The site on the bacterial antitoxin PezA poses a mixed chemical problem. Glutamate carboxylates and exposed backbone groups lie beside hydrophobic helical surfaces, so an antibody has to cover the nonpolar patches while replacing the hydrogen bonds that the polar groups would otherwise make with water.

The target sequence: MAKGIENRARSPPAVFDFATSQIQKHGGTKMYYDLIESGKRIKALRKEHGLTQEQLAEQLGVAANTIARIETGNRGISIDLAIELVVRFETTLDYIFLGRE

The starting antibody Fv: VH: QVQLQQSGPRLVRPSQTLSLTCAISGDSVSSDLVTWSWIRQSPSRGLEWLGRTYVIYGWYNDYAVSVKSRITVNPDTSRNQFTLQLNSVTPEDTALYYCARFEFTRTSSGKYRYEYWGQGTLVTVSS VL: QSALTQPASVSGSPGQSITISCTGTSSNIGNSNYVNWYQQHPDKAPKVLLYEVSKRPSGVSSRFSGSKSGNTASLTISGLQAEDQADYHCSSRDSNSLWVFGGGTKLTVL

Structure prediction before any mutation:
């Protein structure tokens, strides 16, 4: 039957942590997804793995322009693509979205 | 505390399937952010990573290009183990086979990067 | 043929420093931050010595250091000791997220 590689996207428990209540505290605490900072982390991950935007796009089955827009923060990454990055870069959704190690 | 115990035959004939088992204690084969790999070692090729299995939302596999057409690595959650099947073996598959537990590269941090390896199983492929 | 090239052997006297090279391509060494080094004594499984090019796990002596320049990663052992006599292997993650190893280097302490 089918190999298990890439058959199913994964939703780490960290996603549930943010879905229930995000209480923004007064005083400038950042508690939410920042597209620009997330895009910078995705760019750094891509470079750490020696990939061009075109190569990563090919591996993910998307257009190179999609990767470029995500990396600059002009477009948010979809949950499905973020999960692909978790698998490919052996990282976490917390890191991709929030920068938490 | 994590221990990997290997088992399986030491002699396999050419064209048959090499099958090895790695039993896990002190951890679960379903543990998050870790992978379960098979590596082999021979004098002619040194260490050679063969493939792995791991779970995030479903089970994933990665296989080395050199063996991708012949290899299967399967988890067994009920027995807390994982297996290697290598089909259509030849004498070039003679090697010392290891199973190993590795962490995801970005979730390992700092001072306590530990890898756990089985004891090794020498498999000879010969008539 | 190993994906990464290491010298087959190196030797040194106690107290000296030695360096073991690991050469690949831009896709598996030059652009990768995930170069590991392993020490393997006879009849033992490999033990991780360095990860992410130069990071040492807790319990690994500071005599072991790592670096990377261009397509070559290097392991340096300073203050060579008899117990350092072992096989040393490099590994990396290539741009396709596959793990590759060098052919190994036998270090002899004279």
């Amino acid at each position: 039957m089918a190999k298990g590689i890439e058959n199913r996207a994964r939703s780490p428990p960290a996603v549930f942590d943010f879905a229930t209540s995000q209480i923004q505290k007064h005083g400038g605490t950042k508690m939410y997804y920042d597209l620009i900072e997330s895009g910078k982390r995705i760019k750094a991950l891509r470079k750490e793995h020696g990939l061009t935007q075109e190569q990563l796009a090919e591996q993910l089955g998307v257009a190179a322009n999609t990767i470029a827009r995500i990396e600059t923060g002009n477009r948010g990454i979809s949950i499905d693509l973020a999960i692909e990055l978790v698998v490919r870069f052996e990282t976490t959704l917390d890191y991709i979205f929030l920068g938490r190690e | 505390q994590v221990q990997l115990q290997q088992s399986g035959p030491r002699l396999v004939r050419p064209s048959q399937t090499l099958s090895l088992t790695c039993a896990i204690s002190g951890d679960s084969v379903s543990s998050d952010l870790v992978t379960w790999s098979w590596i082999r070692q021979s004098p002619s090729r040194g260490l050679e990573w063969l493939g792995r299995t791991y779970v995030i939302y479903g089970w994933y596999n990665d296989y080395a290009v050199s063996v991708k057409s012949r290899i299967t690595v399967n988890p067994d959650t009920s027995r807390n183990q994982f297996t290697l099947q290598l089909n259509s073996v030849t004498p070039e598959d003679t090697a010392l086979y290891y199973c190993a537990r590795f962490e995801f590269t970005r979730t390992s941090s700092g001072k306590y990067r530990y890898e756990y390896w089985g004891q090794g199983t020498l498999v000879t492929v010969s008539s | 043929q190993s994906a990464l090239t290491q010298p087959a052997s190196v030797s040194g006297s106690p107290g000296q420093s030695i360096t073991i090279s690991c050469t690949g391509t831009s896709s598996n060494i030059g652009n990768s931050n995930y170069v590991n080094w392993y020490q393997q004594h006879p009849d033992k499984a490999p033990k991780v010595l360095l990860y992410e090019v130069s990071k040492r796990p807790s319990g690994v002596s500071s005599r072991f250091s790592g670096s990377k320049s261009g397509n070559t990663a290097s392991l340096t052992i300073s203050g060579l000791q008899a117990e350092d006599q072992a096989d040393y292997h490099c590994s990396s993650r290539d741009s396709n997220s596959l793990w590759v190893f060098g052919g190994g280097t036998k270090l002899t302490v004279l």

All structures and binding changes here were computed predictions, not measurements. H: and L: mark the antibody's heavy and light chains, each numbered sequentially, and unprefixed residues belong to PezA.

At the start, H:R52 and L:R93 formed salt bridges with E90. H:R106 lay against L45, T91 and Y95 and paired with E48 and E101. Tyrosines from CDR-H2 covered I83 and V87, while CDR-L1 met the stretch from E48 to G50. Each mutant was built on the running best and compared with it.

## Mutant 1: CDR-H2 and CDR-L1

Binding with H:I56R+L:Y34G was predicted to hold about level. H:R56 reached the T91 backbone, where isoleucine had only grazed V86 and V87. L:G34 replaced the tyrosine's contacts to E48 and H49 with a backbone hydrogen bond to E48. The pose shifted and CDR-H3 lost backbone bonds to E90, so gains and losses may have cancelled. The starting design remained the running best.

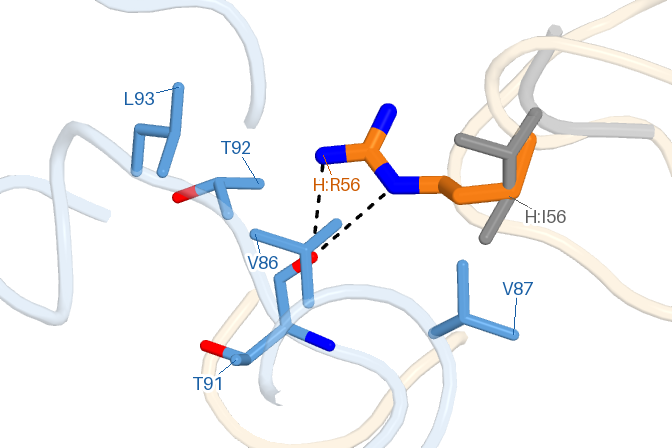
H:I56R near V86, V87 and T91, with the old binder laid onto the new pose, the old side chain gray, the new one orange and target residues blue. Here and below, any dashes link polar atoms that lie close in one sampled model; the description keeps to bonds found in a majority of the models.

## Mutant 2: neighbours in CDR-L1

For the L:S32H+L:N33Y mutant, predicted binding to the target improved. L:H32 packed against H49, whereas serine had only brushed E48. L:Y33 kept the packing on E48 and added a backbone hydrogen bond to it as the pose shifted. A closer fit around this helix end plausibly helped, and both substitutions were carried forward.

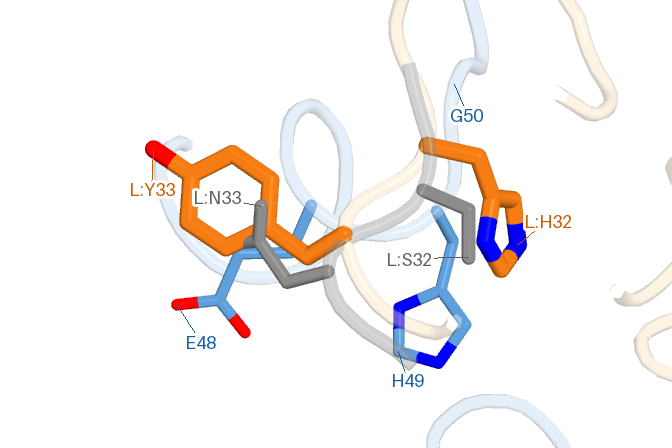
L:S32H and L:N33Y beside E48, H49 and G50.

## Mutant 3: CDR-L1 and CDR-L3

The call for L:N31D+L:S97N was that predicted binding fell sharply. L:N31 had lain loosely by K47, E48 and G50, and L:S97 had bonded to the R88 backbone. The mutant could not be placed reliably, so its contacts offered no explanation, and repulsion between L:D31 and E48 was only a possibility. Neither substitution was kept.

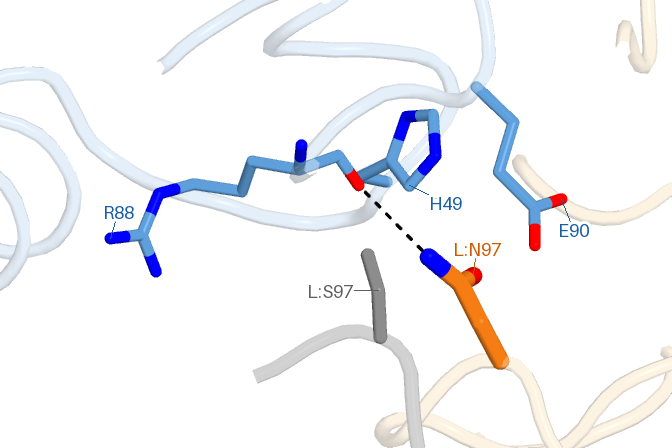
L:S97N with H49, R88 and E90.

## Mutant 4: a methionine and a glutamine

Binding with H:Y54M+L:N31Q was predicted to worsen. H:M54 scarcely reached V87, which the tyrosine ring had covered, although H:I56 now packed there and on V86. The longer L:Q31 settled on G50, but L:Y33 lost its backbone bond to E48. Either loss could have mattered, and the running best stood.

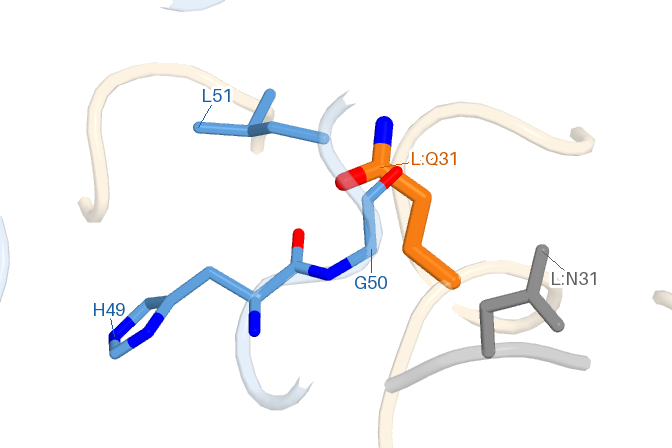
L:N31Q near H49, G50 and L51.

## Mutant 5: three light-chain positions

For the L:H32S+L:Y33N+L:S97N mutant, modelled binding deteriorated. L:N97 kept the bond to the R88 backbone and added one to E90. Returning CDR-L1 to its starting residues, however, left both positions just brushing E48, without their packing on H49 and E48 or the backbone bond. Those losses probably dominated, and the mutant was dropped.

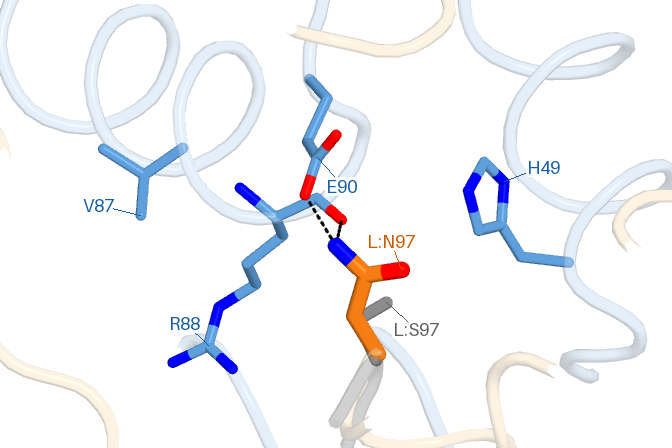
L:S97N near H49, R88 and E90, with the old binder laid onto the new pose.

## Mutant 6: an isoleucine and an asparagine

The prediction for L:Y33I+L:S97N was that binding went up. L:I33 preserved the packing and backbone bond to E48, so these did not require an aromatic ring. L:N97 retained serine's bond to the R88 backbone and also reached H49. That added packing may explain the gain, though the substitutions were not tested separately. Both entered the running best.

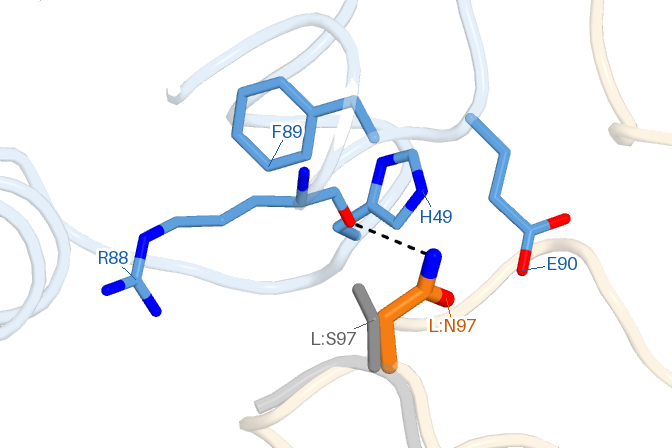
L:S97N among H49, R88, F89 and E90.

## Mutant 7: serines in the third loops

Binding with H:S109N+L:S95D was predicted to worsen greatly. H:N109 came just within reach of E101. L:D95 lay against L51 in place of the serine's backbone bond to Q59. Although L:N97 gained a bond to E90, it left H49, and L:I33 lost its backbone bond to E48. This suggested a disturbed light-chain fit, and the pair was discarded.

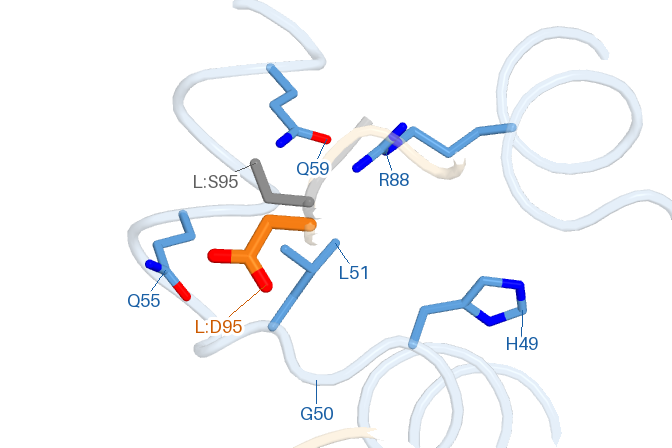
L:S95D near H49, L51, Q59 and R88.

## Mutant 8: the first loop of each chain

For the H:L33V+L:H32S mutant, computed binding weakened. The shorter H:V33 no longer reached T92, and L:S32 only skimmed E48 to G50 where histidine had packed on H49. L:N97 also traded packing on H49 for R88. Both smaller side chains apparently left useful surface uncovered, and the running best was unchanged.

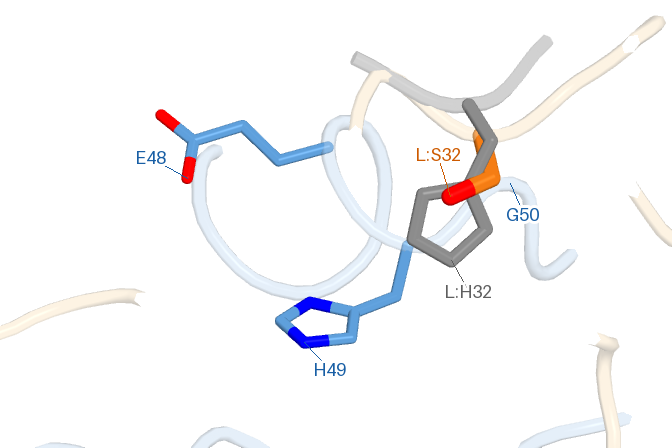
L:H32S beside E48, H49 and G50.

## Mutant 9: tyrosines in CDR-H3

The call for H:Y112R+H:Y114I was that predicted binding rose. Neither position made a lasting contact with PezA before or after, so the contacts did not explain the result. An indirect effect on the shape of CDR-H3 was conceivable. Both substitutions were carried forward.

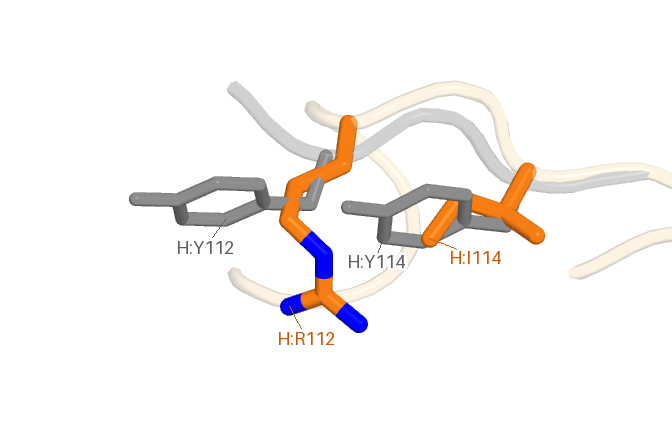
H:Y112R and H:Y114I, with no target residue close enough to draw.

## Mutant 10: within CDR-L3

Binding with L:S95P+L:N97S was predicted to worsen. L:P95 lost the backbone bond to Q59, perhaps because proline lacks an amide hydrogen and constrains the loop. In the shifted pose, L:S97 engaged neither H49 nor R88, although serine here had bonded to R88 in earlier designs. The running best stayed.

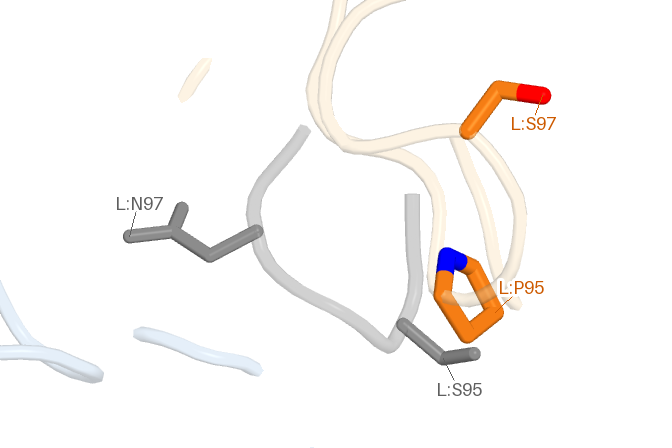
L:S95P and L:N97S, with the old binder laid onto the new pose and no target residue near enough to draw.

## Mutant 11: across three loops

For the H:Y54E+L:N31G+L:N96R mutant, predicted binding deteriorated severely. H:E54 lost contact with V87, a nonpolar partner ill suited to a carboxylate. L:G31 gave up the packing and backbone bond to G50 that asparagine made in the running best, and L:R96 grazed R88 instead of bonding to Q59. The pose moved, and the salt bridge from H:R52 to E90 broke. No single cause could be isolated, and nothing was kept.

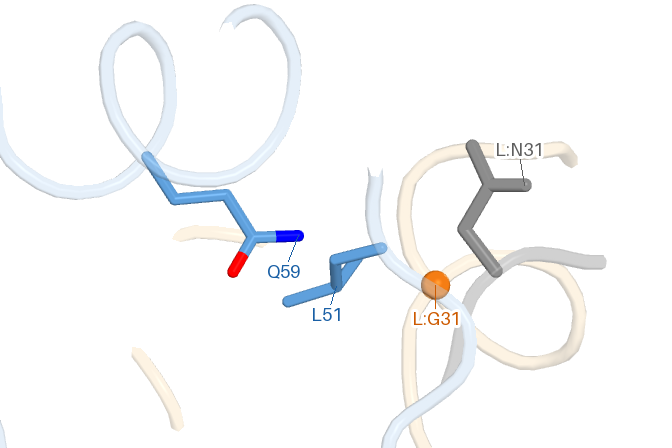
L:N31G near L51 and Q59, with the old binder laid onto the new pose.

## Mutant 12: CDR-H3 and CDR-L1

The prediction for H:R106K+L:G30E+L:I33Y was stronger binding. H:K106 preserved the packing on L45, T91 and Y95, the salt bridge to E48 and the backbone bond to E90. It gave up arginine's polar links to E101 and Y95 but bonded to T91 through its backbone. L:E30 made no steady contact, and L:Y33 engaged E48 as isoleucine had. The contacts showed no obvious source for the gain, and all three substitutions joined the running best.

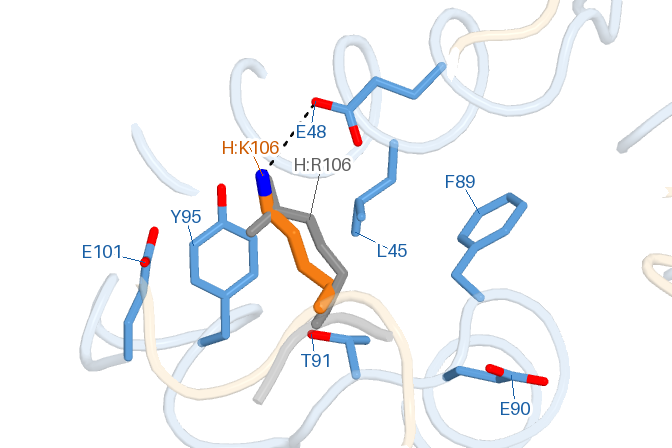
H:R106K among L45, E48, E90, T91, Y95 and E101.

## Mutant 13: each heavy-chain loop

Binding with H:L33R+H:Y60L+H:F104N was predicted to be far weaker. H:R33 made only glancing contact with T92, and H:N104 kept E90 but lost the phenylalanine's packing on T91. H:L60 still covered V87. The other CDR-H2 contacts rearranged, and H:K106 lost its backbone bond to E90. Polar replacements probably fitted poorly over T91 and T92, and the mutant was set aside.

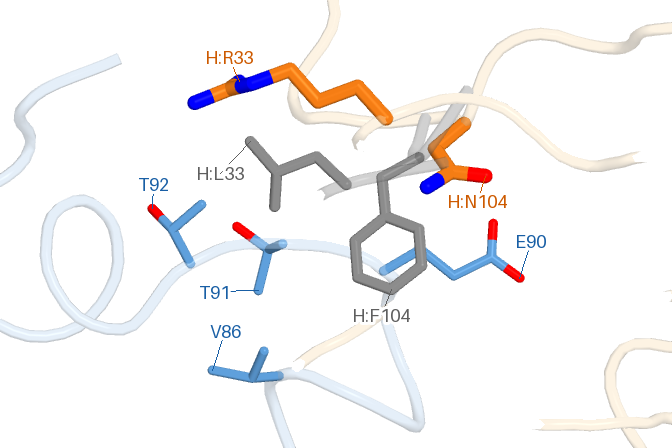
H:L33R and H:F104N near V86, E90, T91 and T92.

## Mutant 14: CDR-H2, CDR-H3 and CDR-L1

For the H:W59V+H:K106R+L:H32S mutant, modelled binding deteriorated markedly. H:R106 exchanged the bond to T91 for one to Y95, while L:S32 lost histidine's packing and hydrogen bond at H49. Neither H:W59 nor H:V59 steadily touched PezA, yet neighbouring H:Y60 came off V87, hinting that tryptophan supported the loop. Arginine had served in earlier running bests, making the other substitutions likelier causes. None was retained.

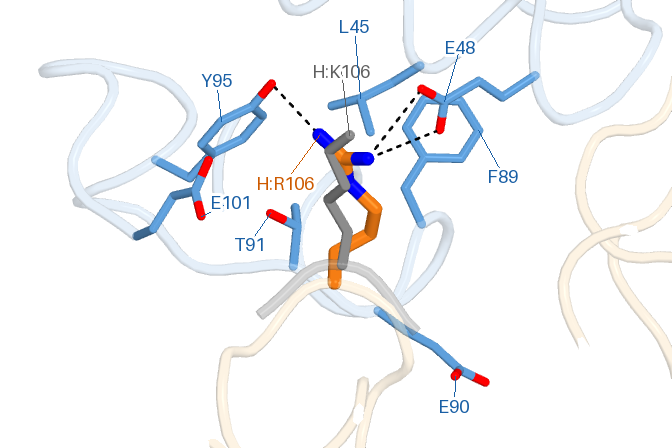
H:K106R among L45, E48, E90, T91 and Y95.

## Mutant 15: an arginine and an aspartate

The call for H:F104R+L:S95D was that predicted binding dropped steeply. H:R104 stayed against E90 and replaced packing on T91 with a bond to its backbone. L:D95 kept the backbone bond to Q59 this time. Elsewhere H:L33 left T92, H:Y57 left I83 and H:K106 lost its bond to E90, suggesting a poorer seating of the heavy chain. The running best stood.

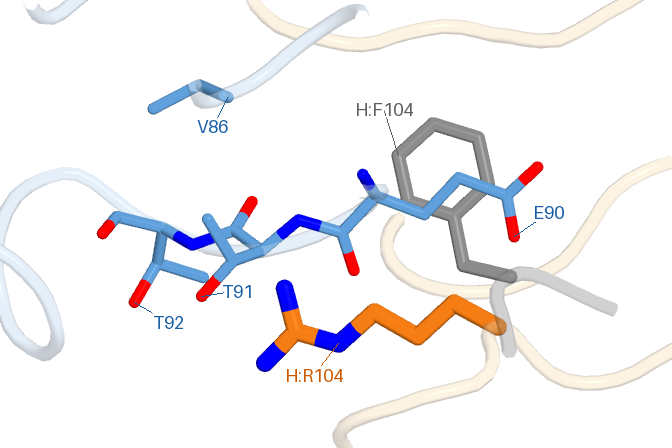
H:F104R near V86, E90, T91 and T92.

## Mutant 16: a CDR-H3 pair and CDR-L1

Binding with H:T105K+H:K106H+L:S27T was predicted to worsen. In a shifted pose, H:K105 still bonded to E90 and added the F89 backbone. H:H106 contacted T91, Y95 and E101 but lost the E48 salt bridge and L45 packing, plausibly because histidine is shorter and mostly uncharged. L:T27, like serine, only brushed H49 and G50. The substitutions were not kept.

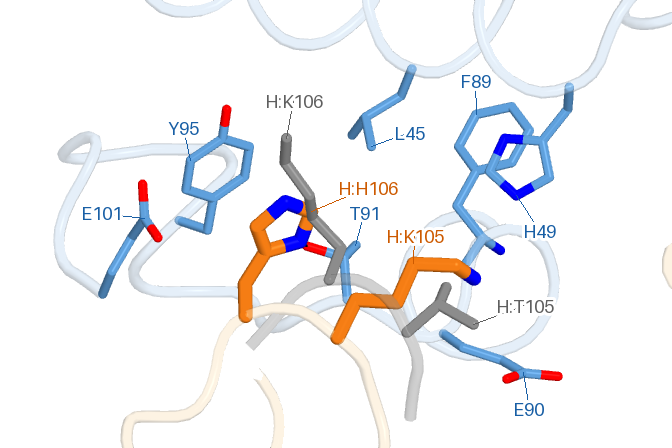
H:T105K and H:K106H near L45, F89, E90, T91, Y95 and E101.

## Mutant 17: a lysine in each chain

For the H:E103K+L:Y34K mutant, computed binding deteriorated greatly. H:K103 lost the glutamate's marginal contact with E90. L:K34 formed a salt bridge with E90 in place of the tyrosine's contacts to E48 and H49. The pose shifted and CDR-H3 lost contacts to L45, E90 and T91, so the new ion pair apparently could not repay the disruption. The running best was retained.

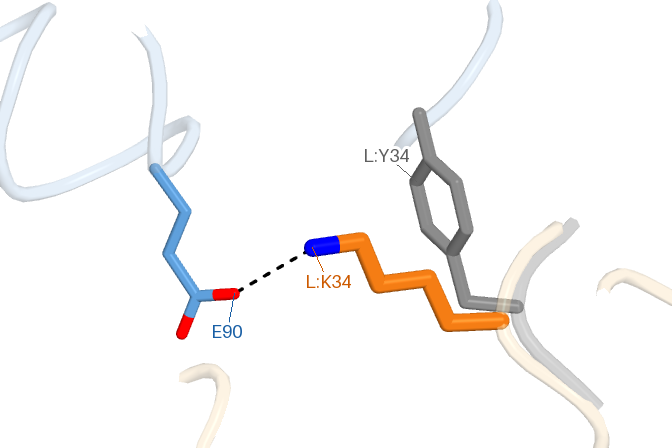
L:Y34K beside E90, with the old binder laid onto the new pose.

## Mutant 18: tyrosines in CDR-H2 and CDR-H3

The prediction for H:R52Y+H:T107Y was much weaker binding. H:Y52 offered E90 a neutral hydrogen bond instead of a salt bridge, and H:Y107 lost threonine's slight contact with it. H:I56 and H:Y57 gained packing on V86, while H:L33 left T92, H:Y54 left V87 and H:Y57 left I83. Poorer charge pairing and displaced packing may both have contributed, and the pair was dropped.

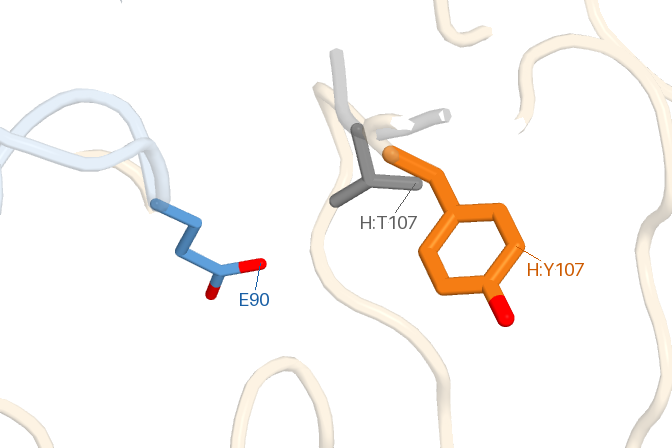
H:T107Y with E90.

## What PezA asked of a binder

The overall best was mutant 12, with a confidently modelled interface and far better predicted binding than the start. It carried H:R106K+H:Y112R+H:Y114I+L:G30E+L:S32H+L:N33Y+L:S97N.

Its sequence: VH: QVQLQQSGPRLVRPSQTLSLTCAISGDSVSSDLVTWSWIRQSPSRGLEWLGRTYVIYGWYNDYAVSVKSRITVNPDTSRNQFTLQLNSVTPEDTALYYCARFEFTKTSSGKRRIEYWGQGTLVTVSS VL: QSALTQPASVSGSPGQSITISCTGTSSNIENHYYVNWYQQHPDKAPKVLLYEVSKRPSGVSSRFSGSKSGNTASLTISGLQAEDQADYHCSSRDSNNLWVFGGGTKLTVL

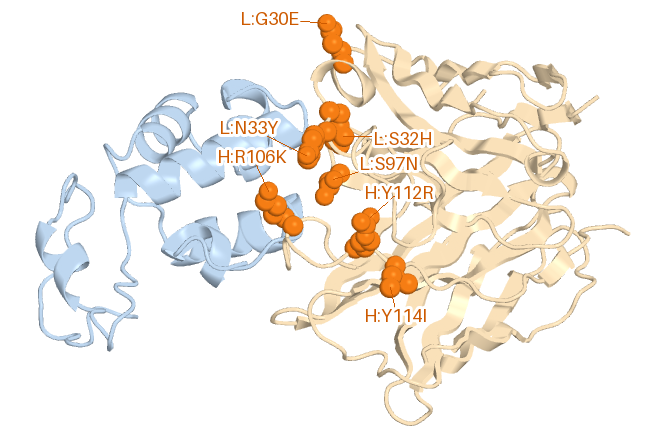
The final complex, with PezA pale blue, the antibody pale orange and side chains that differ from the start as orange spheres.

The predictions favored positive charges placed precisely against the glutamates: H:R52 and L:R93 at E90, and a long basic residue at H:106 that paired with E48 while lying across L45, T91 and Y95. The best design used lysine there, though arginine also fitted. Around these, they favored hydrophobic or aromatic cover, with H:L33 on T92, H:F104 on E90 and T91, and H:Y54, H:Y57 and H:Y60 over I83 and V87.

On the light chain, they favored a close wrap around E48 to G50, using L:N31, L:H32, L:Y34 and either tyrosine or isoleucine at L:33. Small neutral polar residues suited CDR-L3, with L:S95 at Q59 and L:N97 spanning H49 and R88. The H:R112 and H:I114 pair was also favored, despite making no steady contact.

The predictions disfavored mutants that shortened the packing residues, made them polar or charged, removed the basic side chain at H:52 or H:106, or put aspartate or proline at L:95. Because substitutions always came in groups, these preferences remain inferences. A new hydrogen bond or salt bridge seldom improved predicted binding when established packing and backbone bonds were lost along with it.